Side-chain swaps in a nanobody against a Saccharophagus degradans PepSY protein

The target was the protein annotated as propeptide, PepSY and peptidase M4 from Saccharophagus degradans, possibly just one domain of it.

Target sequence: MKTLTLLVSMGALCISLQTMAENHKVGATLNKKQALPISEIPANVLAAIKPLAPDLAIAQAEKEWKHGNVYIDVEGTLPNGQEIEFDLLQTGNTWQVVEVQRDLMWEATPQNVRDALVADSPKFKAKRIIESVQHGQNITVYEFYSVDADGKESRKEVKVEAGKAEVLQKEWQH

Starting nanobody, numbered sequentially: QVQLVESGGGLVQAGGSLRLSCAASGSIFGAVLMGWYRQAPGKQRELVAAIIGRSELEYADSVKGRFTLSRDNAKNTVYLQMNSLKPEDTAVYYCNVWKRGNYWGQGTQVTVSS

Every structure and outcome here is a prediction, and none was measured in a lab.

The first variant, R100H, was a far poorer predicted binder than the starting design. In CDR3, R100 had formed a salt bridge with the target's E143 and a hydrogen bond with its H174, despite lying near its positive R155. Histidine is shorter and mostly neutral, so it probably could not replace those links. The variant had no reliable pose from which to read new contacts.

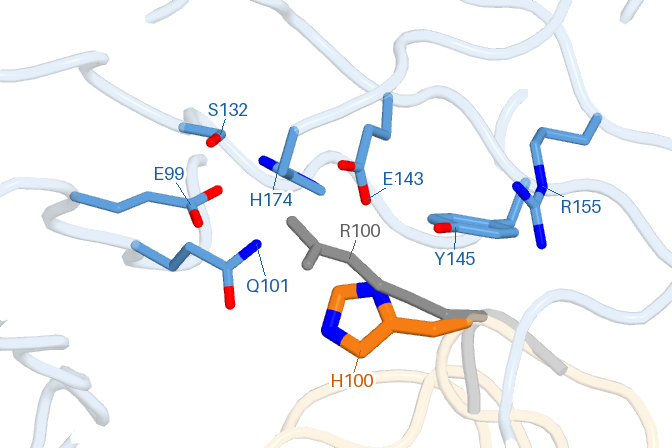
R100H near the target's E143, R155 and H174, with the old side chain gray, the new one orange and target residues blue. The close-ups each come from a single predicted structure, whose polar contacts are dashed; a bond that most other predictions lack is treated as absent in the text.

Making F29I, G30A and R100L together was computed to be strongly unfavorable. In CDR1, F29 had rested against the target's E75 and E83, while G30 only grazed its R128. Leucine at 100 could not form a salt bridge, but with three swaps and an uncertain pose, no single one could be blamed.

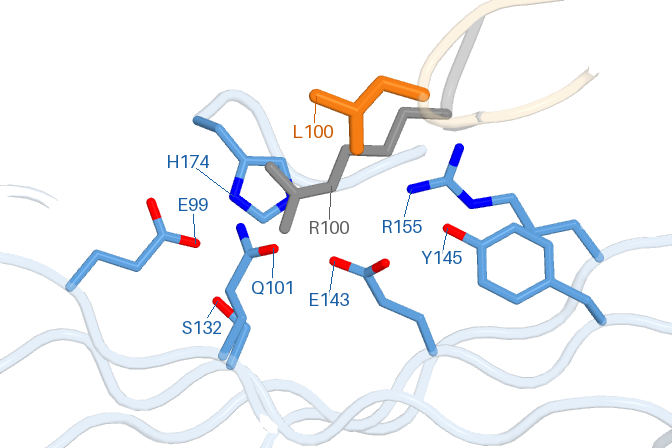
R100L overlaid on the parent's pose, near the target's E143, R155 and H174.

Predicted affinity was much lower with R54D in CDR2. The arginine had paired with the target's D103 and leaned on its M105. The complex could not be placed with confidence, but reversing the charge presumably turned attraction to D103 into repulsion.

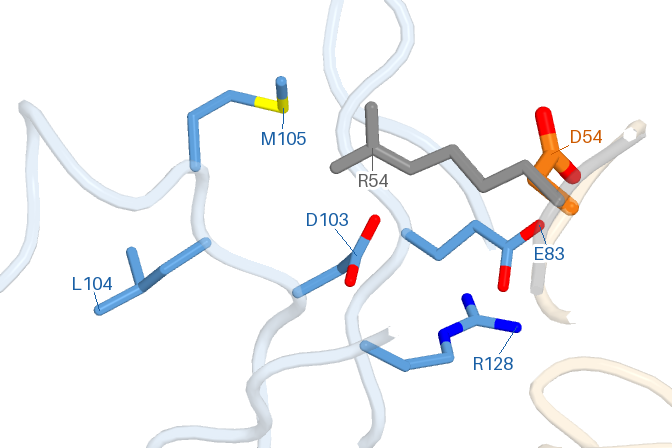
R54D overlaid on the parent's pose, beside the target's D103 and M105.

R100K was a predicted loss, though milder than the one with histidine, and again gave no dependable pose. Keeping the positive charge may have helped, but lysine lacks the broad guanidinium group that could serve the target's E143 and H174 at once.

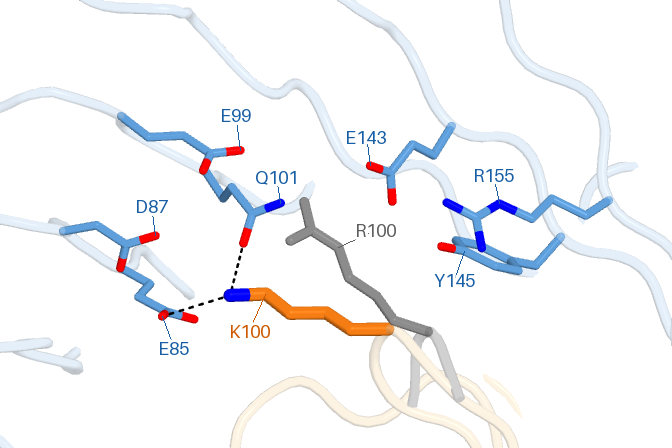
R100K near the target's E99, E143 and R155.

The combination of G26K, K99A and R100Y was predicted to be very harmful. G26 in CDR1 had just brushed the target's E62, and K99 in CDR3 had no consistent partner. Losing the R100 salt bridge was a plausible cause, although the swaps were not separated and the pose was unresolved.

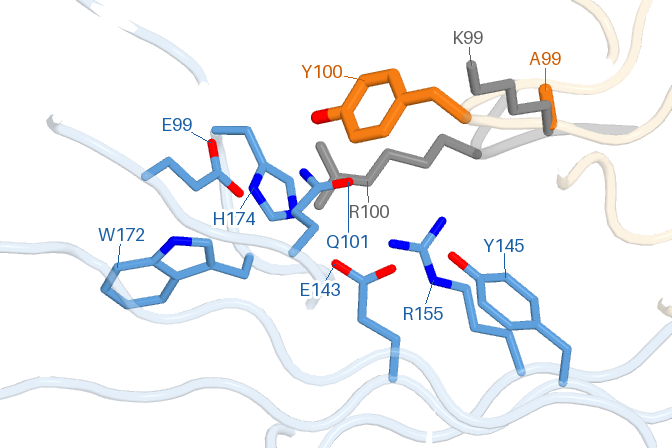
R100Y and K99A overlaid on the parent's pose, near the target's E143, R155 and H174.

E56Y in CDR2 brought a large predicted loss. The glutamate had formed a salt bridge with the target's K127, which neutral tyrosine could not reproduce. That likely mattered, though no trustworthy pose emerged to confirm it.

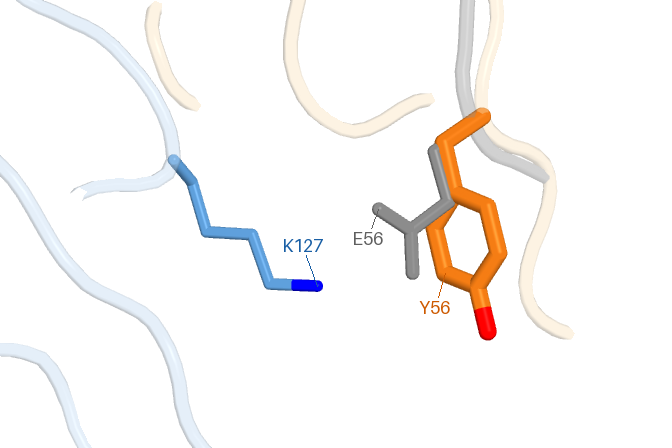
E56Y overlaid on the parent's pose, beside the target's K127.

L33F in CDR1 made a poorer predicted binder. Leucine had sat against the target's V147. Phenylalanine is also hydrophobic, so shape may have been the problem, but its placement was too uncertain to tell.

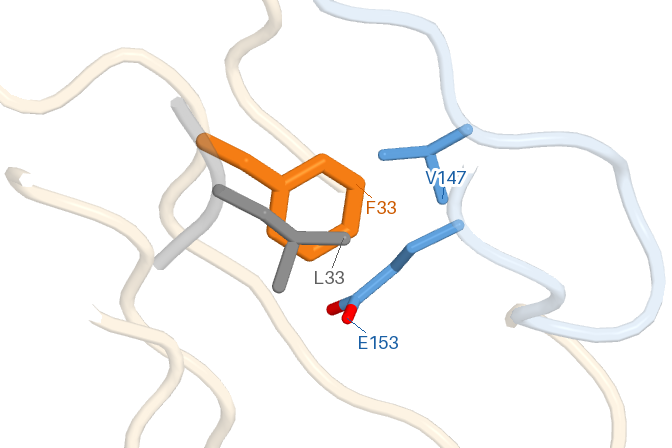
L33F beside the target's V147 and E153.

Next door, V32Y was computed to be highly unfavorable. The small valine had nestled against the target's Y145 and V147, where a tyrosine ring may have been too bulky. This variant also lacked a convincing pose, and the starting design remained the parent.

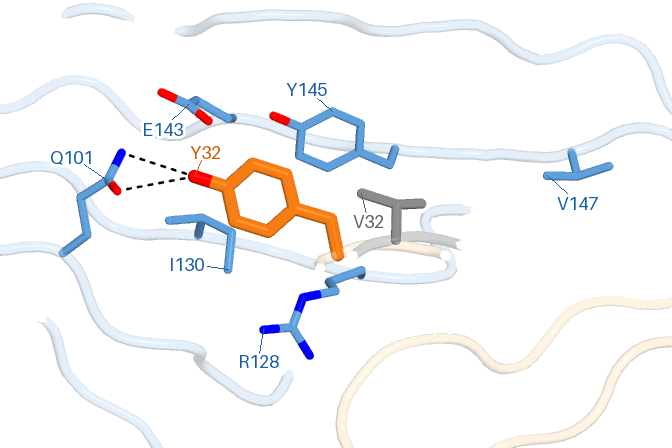
V32Y among the target's R128, Y145 and V147.

With G30K, predicted affinity was higher. Where glycine had hardly reached the target, lysine formed salt bridges with the target's E75 and E85 and lay along its Q101 and I130, and a backbone hydrogen bond to its E83 appeared. The pose shifted, costing the binder's S27 a backbone hydrogen bond to target E62 and its I52 a contact with target V147. Placing a long, positive side chain in an acidic patch apparently outweighed both. This variant became the parent.

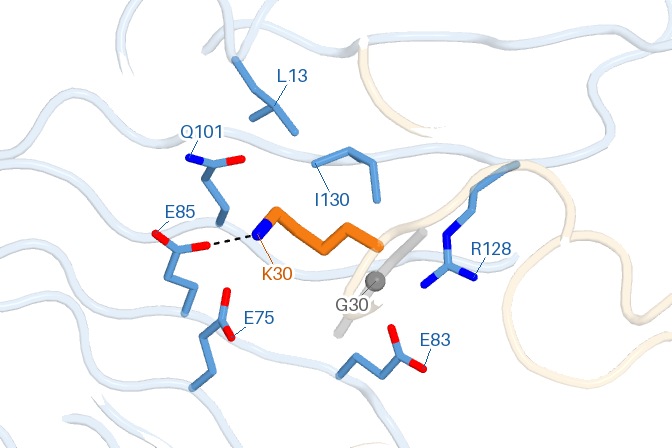
G30K among the target's E75, E83, E85, Q101 and I130.

Adding F29Y, W98F and N102S gave a better predicted binder. Y29 kept the old ring's contacts with the target's A59, E75, G76 and E83, but not Q60. In CDR3, F98 gave up tryptophan's hydrogen bond to target E153, stayed against that residue and also met target Y145. S102 hydrogen-bonded to E153, whereas asparagine had made no lasting contact.

Elsewhere, the binder's V32 and L33 gained packing on target R128 and V147, respectively. Its R71 no longer sat near the like-charged R128, and its N73 lost a hydrogen bond to target E83. No one swap could be credited, and all three went into the new parent.

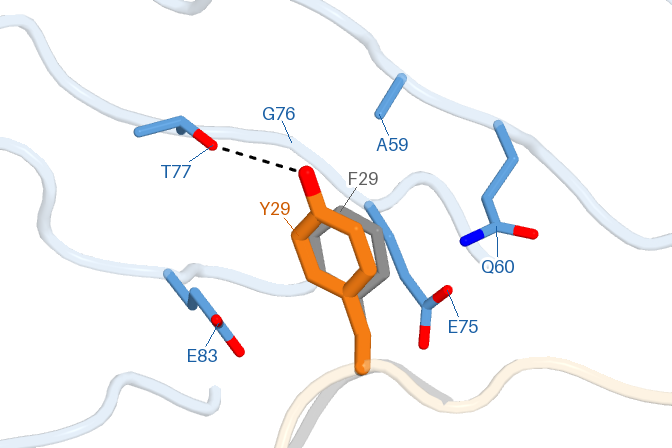
F29Y beside the target's A59, Q60, E75 and E83.

K30Y was predicted to be harmful. Tyrosine touched the target's E83, with a backbone hydrogen bond to its R128, but both of lysine's salt bridges and its packing on target Q101 and I130 disappeared. The binder's S27 regained its bond to target E62 and R100 paired with target E99, without making up the difference. Position 30 seemed to need charge as well as size, and K30 stayed.

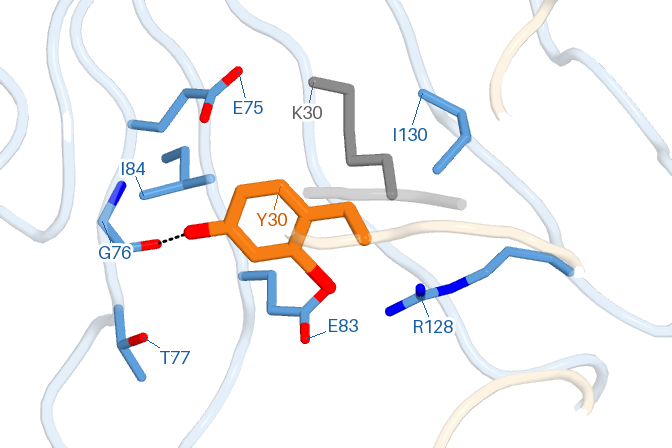
K30Y near the target's E75, E83, R128 and I130.

Y29R produced a predicted gain. Tyrosine had only packed against the target, while arginine formed a salt bridge with target E75, hydrogen-bonded to target Q60 and lay against both, with a backbone hydrogen bond to target R128. The binder's Q1 also met target N31, its Y37 bonded to the backbone of target G151, and its S27 recovered the E62 bond, although K30 lost its backbone bond to E83. A second positive charge probably suited this acidic surface, and the variant became the parent.

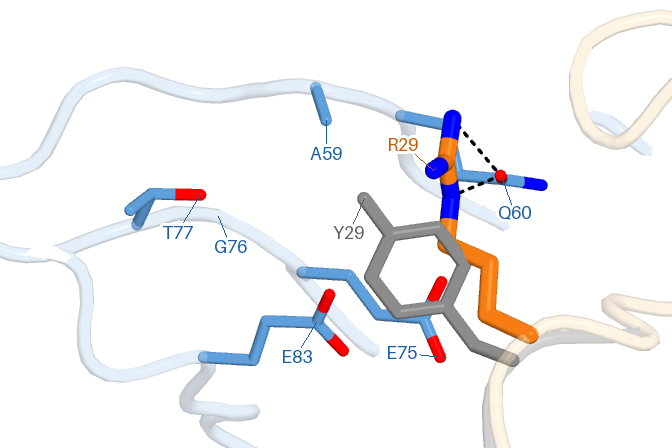
Y29R beside the target's Q60, E75 and E83.

Predicted affinity was far lower after F98H. Phenylalanine had covered the target's Y145, V147 and E153. Histidine kept only E153 of these, hydrogen-bonding to it and to the backbone of target G151. In CDR1, R29 let go of target Q60 and paired with target E83. The extra polar contacts apparently could not replace hydrophobic packing.

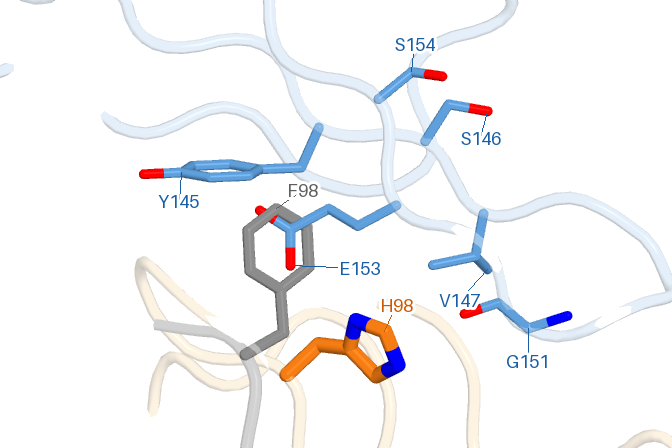
F98H near the target's Y145, V147, G151 and E153.

L33I was a much poorer predicted binder, even though isoleucine still touched the target's V147. The pose moved, and the binder lost the R29 hydrogen bond to target Q60 and the K30 salt bridge to target E75, while picking up other hydrogen bonds. Branching closer to the backbone may have changed how CDR1 sat.

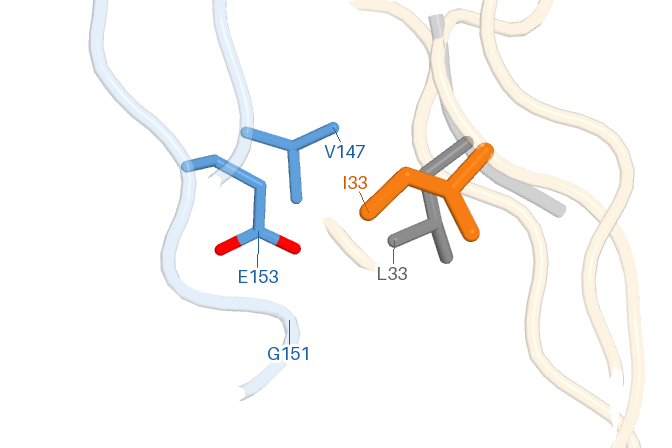
L33I beside the target's V147, G151 and E153.

L33Y was likewise a large predicted loss. The contact with target V147 survived, but the same two R29 and K30 links broke, as did the binder's Y37 bond to target G151. A new salt bridge from R29 to target E83 did not compensate. The local contact explained little, though all three swaps at 33 suggested that leucine's particular shape mattered.

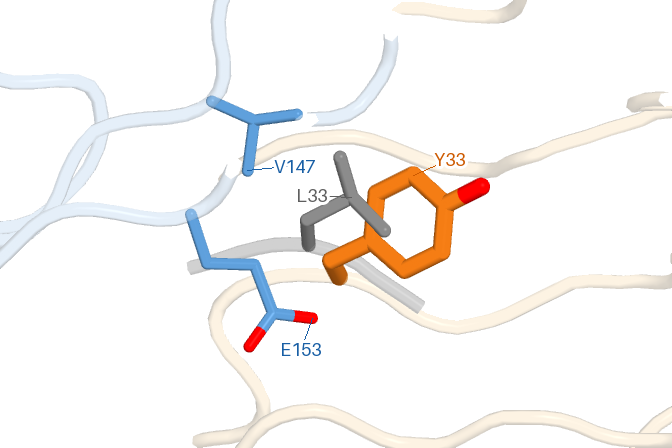
L33Y beside the target's V147 and E153.

R100K, made this time in the current parent, was computed to be strongly unfavorable. Here arginine had formed salt bridges with the target's E99 and E143 and hydrogen bonds with its S132 and H174. Lysine kept just the E143 bridge and a backbone bond to target R155. The pose shifted too, and K30 lost target E75. As before, charge alone seemed unable to stand in for arginine's network.

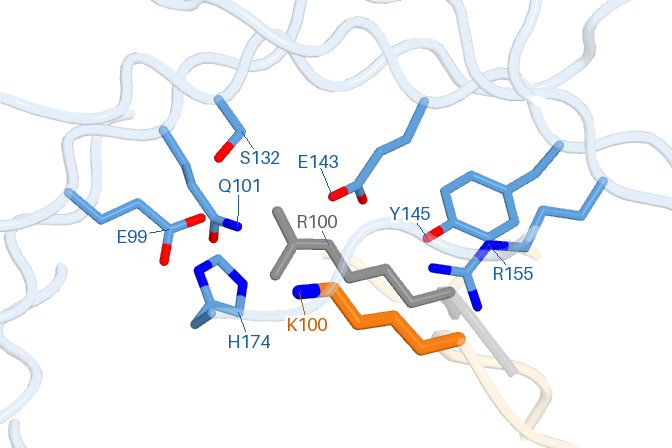
R100K among the target's E99, S132, E143, R155 and H174.

S27D in CDR1 was predicted to be very harmful. Serine had hydrogen-bonded to the target's E75 and, through a backbone bond, to its E62. Aspartate lost both and put a negative charge near E75, a likely source of repulsion. In the shifted pose, new salt bridges from R29 to target E83 and from K30 to target D103 did not offset the damage.

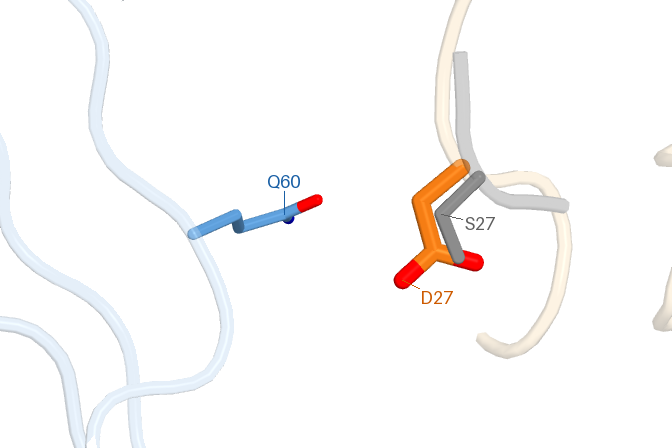
S27D near the target's Q60, with the old binder overlaid on the new pose.

The best design overall carried F29R, G30K, W98F and N102S relative to the start. Its predicted affinity was much higher, with moderate confidence in the modelled interface.

Final sequence: QVQLVESGGGLVQAGGSLRLSCAASGSIRKAVLMGWYRQAPGKQRELVAAIIGRSELEYADSVKGRFTLSRDNAKNTVYLQMNSLKPEDTAVYYCNVFKRGSYWGQGTQVTVSS

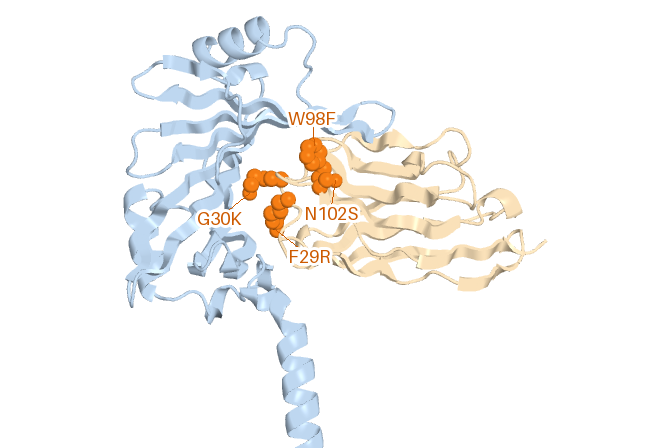
The final complex, with the target pale blue, the binder pale orange and the side chains that differ from the start as orange spheres.

For this target, the predictions favored long, positive side chains at binder positions 29 and 30, facing the acidic patch around target E75 and E85, with a neutral serine at 27. They favored arginine specifically at 100, reaching target E99, E143 and H174, and complementary charges in CDR2: R54 for target D103 and E56 for target K127. The target's Y145 and V147 were best served by V32, L33 and a hydrophobic ring at 98. F98 and S102, which bonded to target E153, were only introduced as part of a group, so their separate benefits remained uncertain.

The predictions argued against acids at 27 or 54, tyrosine at 30, 32 or 56, histidine at 98, and every replacement tried for L33 or R100. Extra hydrogen bonds or salt bridges did not rescue variants that disturbed these contacts.